User: The target is an XRE family transcriptional regulator from Campylobacterales.

Target sequence: MSKEEHPDVKAYYDALTEHIKQLRKDRGISQLKLANILGHNSTSFIARIELRQNKANYNLAHLVVLAKEWGIDVKELLPSS

Starting minibinder: SLVAEVRAFVEKGPANGENLDEFLNLLVRVVERLLDAMASGDDDDDDDDDEDEDELDELNDVAQQGLISAIIANPEVKDEVGERFAEVIEKYDS

Expert: All structures and binding outcomes here are model predictions, not measurements.

User: In the first round, are the binder replacements V6T and Q64M bad news for predicted binding?

Expert: No, neither good nor bad, so the starting design remains the parent, the best design so far. Position 6 has no steady target contact either way. M64 still packs against the target's Y13 and L60 but loses glutamine's hydrogen bond to the target's Y58 backbone. A new bond from the binder's K78 to the target's S80 may compensate.

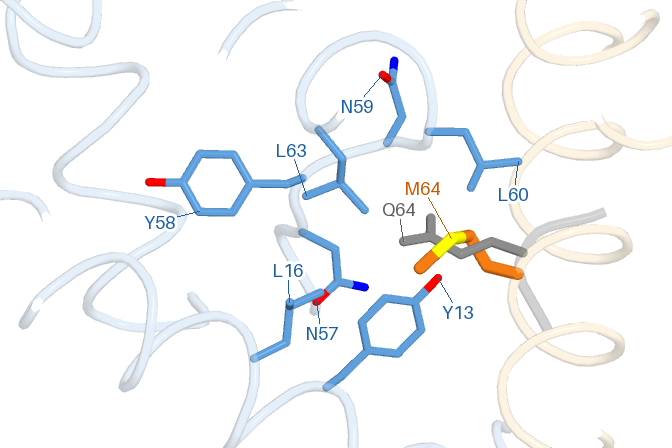
Q64M near the target's Y13, Y58 and L60, with the old side chain gray, the new one orange and target residues blue. These views use one predicted model apiece and draw its polar contacts as dashes; the discussion ignores those that don't recur across predictions.

User: True or false: the K78R variant is predicted to outperform the parent.

Expert: False, the two would tie, and the parent stays. Lysine already lies against the target's K75 and L78 and hydrogen-bonds to the L78 backbone. Arginine also bonds to the K75 backbone and reaches S80, but these additions apparently count for little alone.

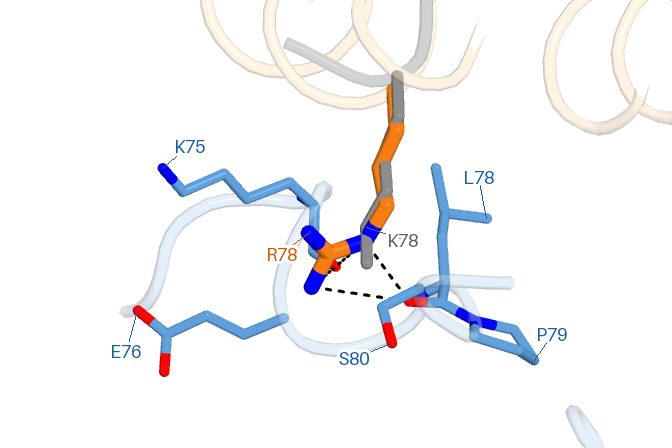
K78R beside the target's K75, L78 and S80.

User: True or false: in the model, K78R together with I89V would favor binding.

Expert: True, and this variant becomes the parent. R78 makes the same contacts as before. In binder helix 4, V89 keeps isoleucine's packing against the target's V64, A67 and K68, and its backbone now hydrogen-bonds to K68. So does the backbone of the binder's E90, while its V88 and Y92 meet the target's V64 and V65. The binder's D93 loses its salt bridge to K68.

Since K78R alone ties, the gain seems to need I89V, perhaps in combination with it. The smaller valine may let the helix settle closer.

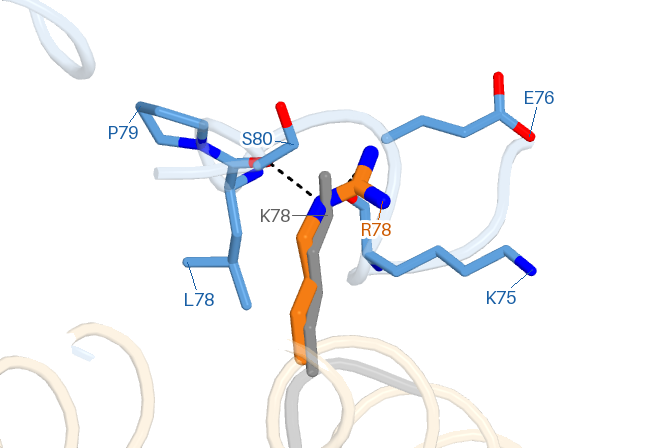
K78R with the target's K75, L78 and S80.

User: Is the G82L variant expected to bind more tightly than this parent?

Expert: No, less tightly. Glycine only grazes the target's D73 and K75, whereas leucine packs against its K75 and L78. Meanwhile, in binder helix 2, V31 loses the target's L60 and V64, and L34 loses A61. Added bulk on helix 4 may shift the binder away from those hydrophobic contacts.

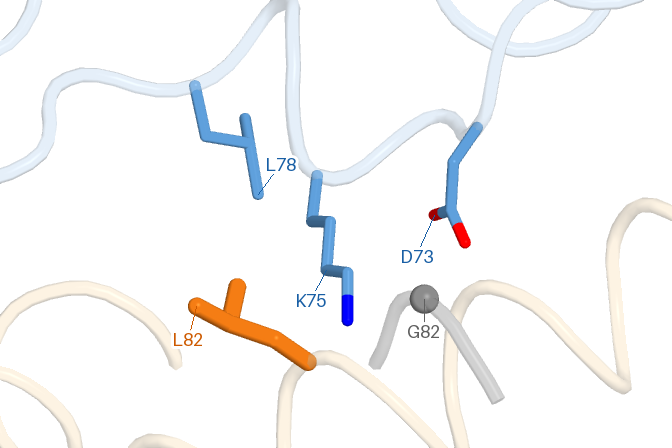
G82L near the target's D73, K75 and L78.

User: Would F85L likely compromise the binder's modelled hold?

Expert: Unlikely; the hold probably stays the same. Phenylalanine spans the target's V64 and V74. Leucine keeps only V74, and the binder's V88 also leaves V64. A smaller hydrophobic side chain seems sufficient, though it gives no reason to change the parent.

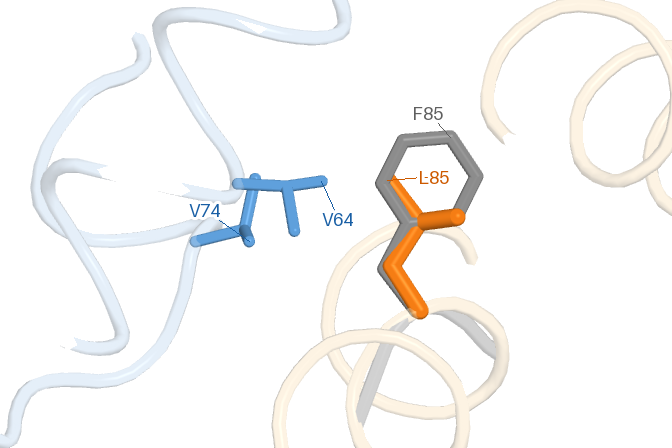
F85L beside the target's V64 and V74.

User: True or false: with P75H, the binder is no longer predicted to bind as well as the parent.

Expert: False; it is expected to bind just as well. Proline makes no lasting target contact, and histidine merely brushes the target's S80, so this position appears peripheral.

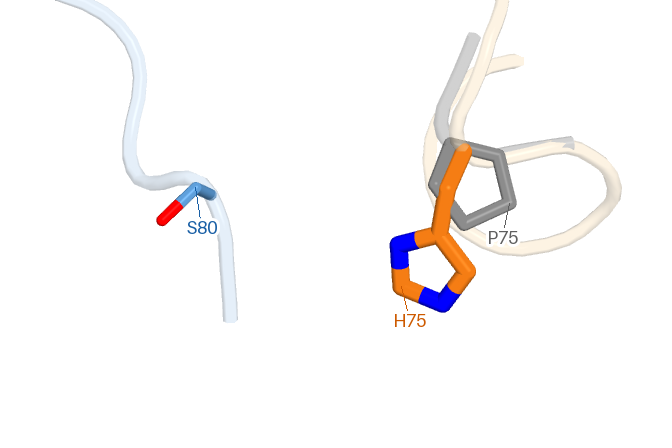
P75H near the target's S80.

User: Are L35K and I72V bad news for predicted binding?

Expert: Yes, they are. K35 keeps leucine's contact with the target's A61 and adds V65, but brings a charge to a hydrophobic patch. In binder helix 3, the shorter V72 loses isoleucine's contact with the target's D8. Either replacement could be responsible.

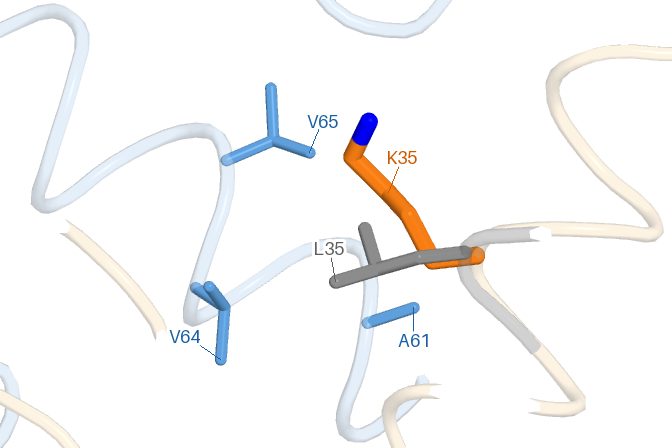
L35K beside the target's A61, V64 and V65.

User: True or false: the variant with M38D and V89L would outperform the parent in the model.

Expert: False, it would underperform. Methionine rests on the target's L38 and H62, while the short, charged aspartate has no steady contact. L89 loses the target's A67 and the backbone bond to K68. The contacts gained earlier by the binder's V88, E90 and Y92 also go, although D93 regains its salt bridge. Both replacements plausibly contribute.

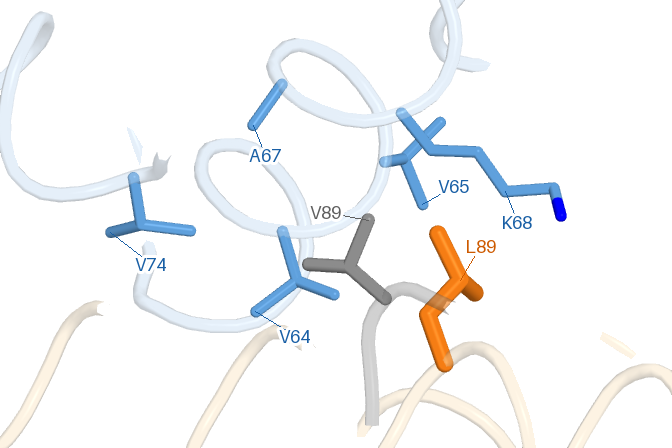
V89L near the target's V64, A67 and K68.

User: True or false: relative to the parent, A63L would favor predicted binding.

Expert: False; it would disfavor it. Alanine just touches the target's L60, and leucine finds no stable target contact. The binder's V31 loses the target's V64, and its E90 loses the bond to K68. The larger side chain may disturb how the binder sits, though the contacts show no clear cause.

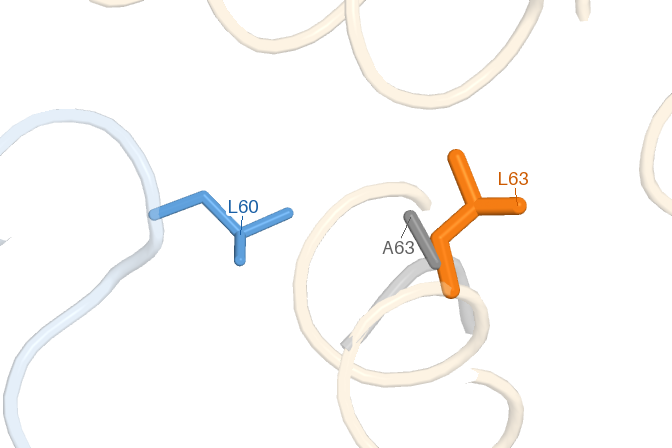
A63L near the target's L60.

User: With V31Q and V89W, is binding predicted to be tighter than the parent's?

Expert: No, weaker. V31 packs against the target's L60 and V64; glutamine keeps L60 and bonds to its backbone, but gives up V64. W89 loses the target's A67 and the backbone bond to K68, and the neighboring contacts change as with L89. That repetition suggests valine fits better, though neither larger residue appears alone.

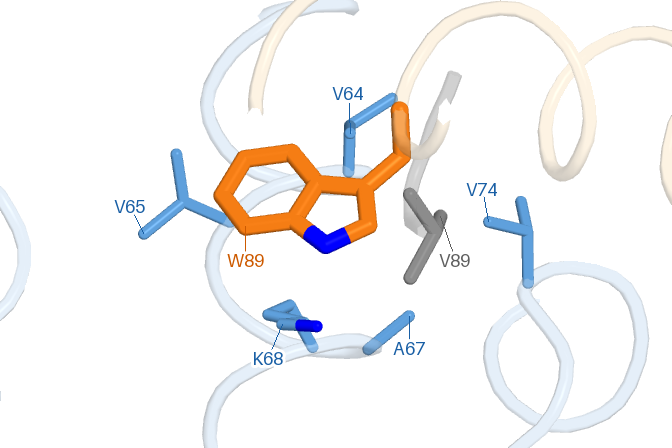
V89W near the target's V64, A67 and K68.

User: Would L34Y and L35Y likely compromise the modelled hold?

Expert: Yes, they likely would. Both leucines sit against the target's A61. Y34 stays there, but Y35 moves to the target's V64 and V65, and the binder's M38 loses the target's H62. Together, the rings may be too bulky for this face of helix 2.

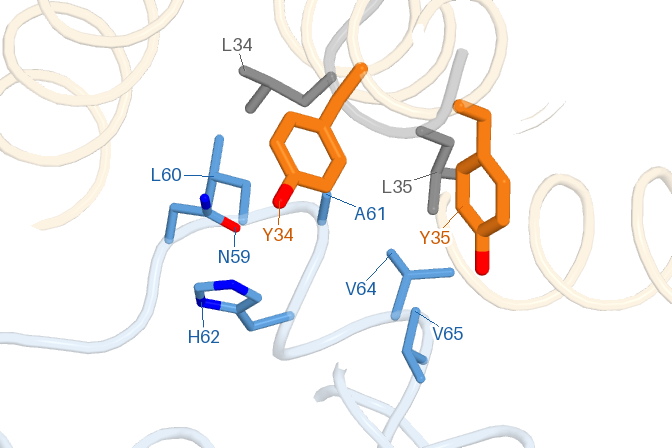
L34Y and L35Y beside the target's A61, H62, V64 and V65.

User: True or false: with I72L and D79F, predicted binding falls below the parent's.

Expert: False; it holds level, and the parent stays. Leucine preserves isoleucine's contact with the target's D8. F79 trades aspartate's salt bridge with the target's K75 for packing against that lysine, whose long carbon chain may make the exchange roughly even.

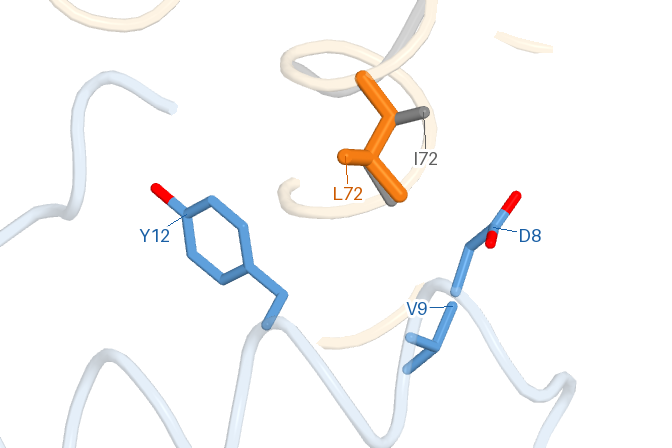
I72L near the target's D8, V9 and Y12.

User: Are L34F and V88Y bad news for computed binding?

Expert: Yes, bad news. F34 keeps the target's A61 and adds N59, but Y88 loses valine's contact with the target's V64. The binder's V89 also leaves V64, and its N60 loses a hydrogen bond to the target's L60 backbone. These losses may outweigh the gains, but neither replacement can be singled out.

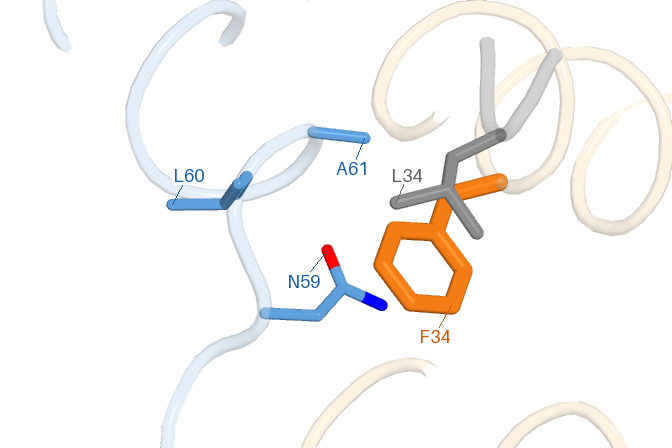
L34F beside the target's N59, L60 and A61.

User: True or false: the variant with D44L and D61E is predicted to outperform the parent.

Expert: False, they would tie. Position 44 lies in a binder loop, without steady target contact before or after. D61 skims the target's K3 and Y13, and E61 skims only Y13, so little changes at the interface.

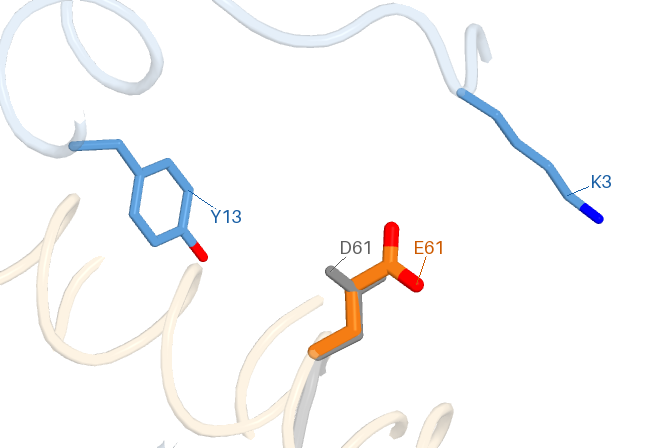
D61E near the target's K3 and Y13.

User: True or false: M38Y with N60Y would favor binding in the model.

Expert: False; the pair would disfavor it. Methionine's packing against the target's L38 and H62 gives way to glancing contacts. Y60 still meets the target's N59 but loses asparagine's hydrogen bond to the L60 backbone. The rigid rings seem poor substitutes for a flexible chain and a compact amide, though their effects cannot be separated.

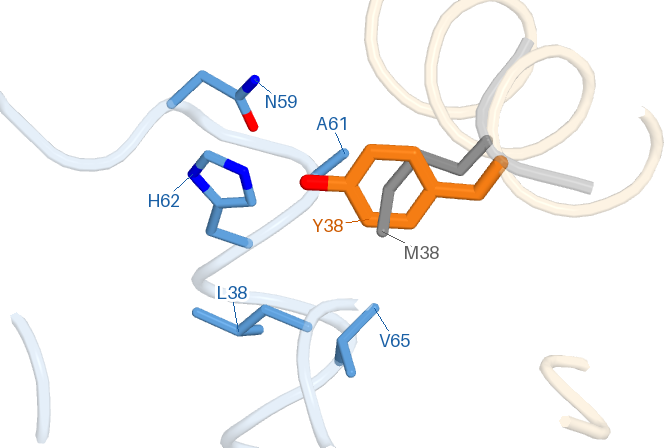
M38Y near the target's L38, N59, A61 and H62.

User: Is the L67W variant expected to bind more tightly than the parent?

Expert: No, less tightly. Leucine hardly reaches the target's L60, while tryptophan packs against its Y12, L60, L63 and L78. However, the binder's N60 loses its backbone-directed hydrogen bond, its Q64 loses the target's L60, and its V31 loses the target's V64. The ring may wedge existing contacts apart.

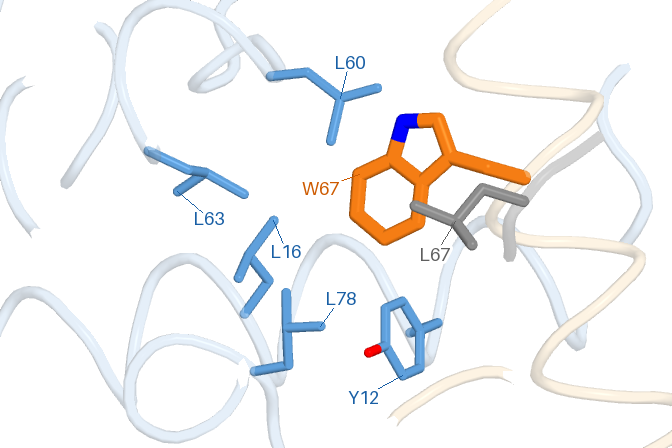
L67W among the target's Y12, L60, L63 and L78.

User: Would Q65E and F85L likely compromise the predicted hold?

Expert: Unlikely; it probably stays the same. Like glutamine, E65 lies against the target's Y13, but it puts a negative charge near the target's E5. L85 again keeps the target's V74 and loses V64. Since F85L alone also ties, Q65E appears roughly neutral.

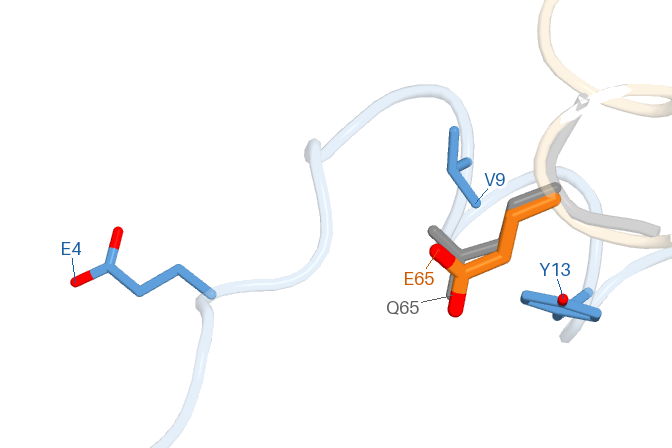
Q65E near the target's E4, V9 and Y13.

User: True or false: with Q65D, the binder is no longer predicted to bind as well as the parent.

Expert: False; it is predicted to bind better and becomes the parent. Glutamine only packs against the target's Y13. Aspartate keeps that contact and hydrogen-bonds to Y13 through both side chain and backbone, while the binder's I72 gains the target's V9. Glutamate has the same charge without evident benefit, so the shorter reach probably matters.

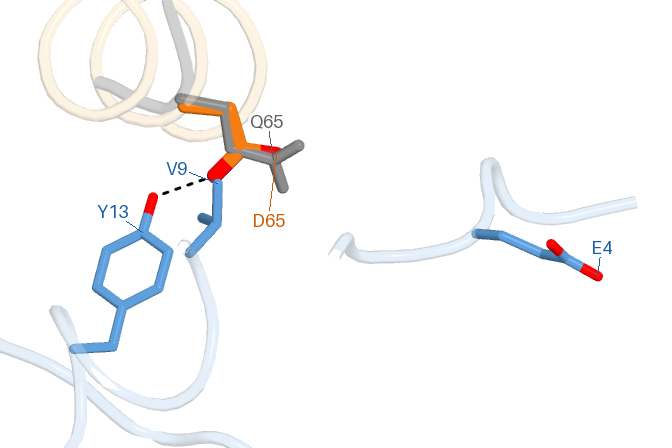
Q65D near the target's E4, V9 and Y13.

User: Which design is best overall, and what does this target want?

Expert: The best carries Q65D, K78R and I89V. It is predicted to bind better than the start, with a confidently modelled interface.

Final sequence: SLVAEVRAFVEKGPANGENLDEFLNLLVRVVERLLDAMASGDDDDDDDDDEDEDELDELNDVAQDGLISAIIANPEVRDEVGERFAEVVEKYDS

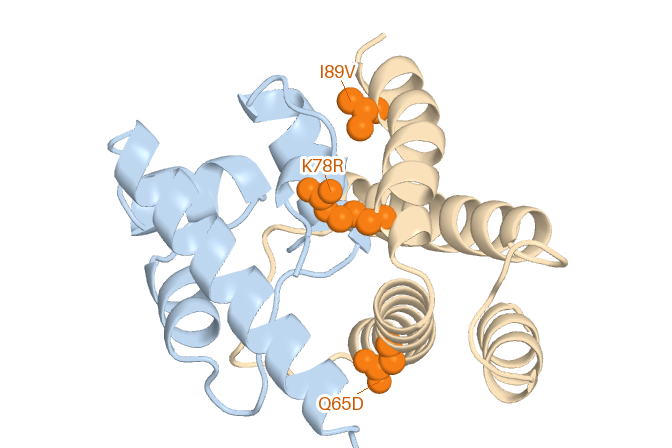
The final complex, with the target pale blue, the binder pale orange and side chains that differ from the start as orange spheres.

The predictions favor nonaromatic hydrophobic residues on binder helix 2, where V31, L34, L35 and M38 cover the target's L60, A61, H62, V64 and V65. On helix 3, the binder's N60 and Q64 bond to the target's backbone, although methionine is tolerated at 64. A short aspartate at 65 bonds to the target's Y13, and the binder's I68, I71 and I72 pack along the target's D8, V9, Y12 and Y13.

On helix 4, the predictions favor a compact valine at 89, with V88 and phenylalanine or leucine at 85, facing the target's V64, A67, K68 and V74. The binder's R78 bonds to the backbone of the target's K75 and L78, while the salt bridge from its D79 appears replaceable.

Avoid added bulk at binder positions 63, 67 and 82, where each single replacement weakens predicted binding. Aromatic or polar replacements on the contact face of helix 2, and larger residues at 88 or 89, also look unfavorable, though that evidence comes from paired changes.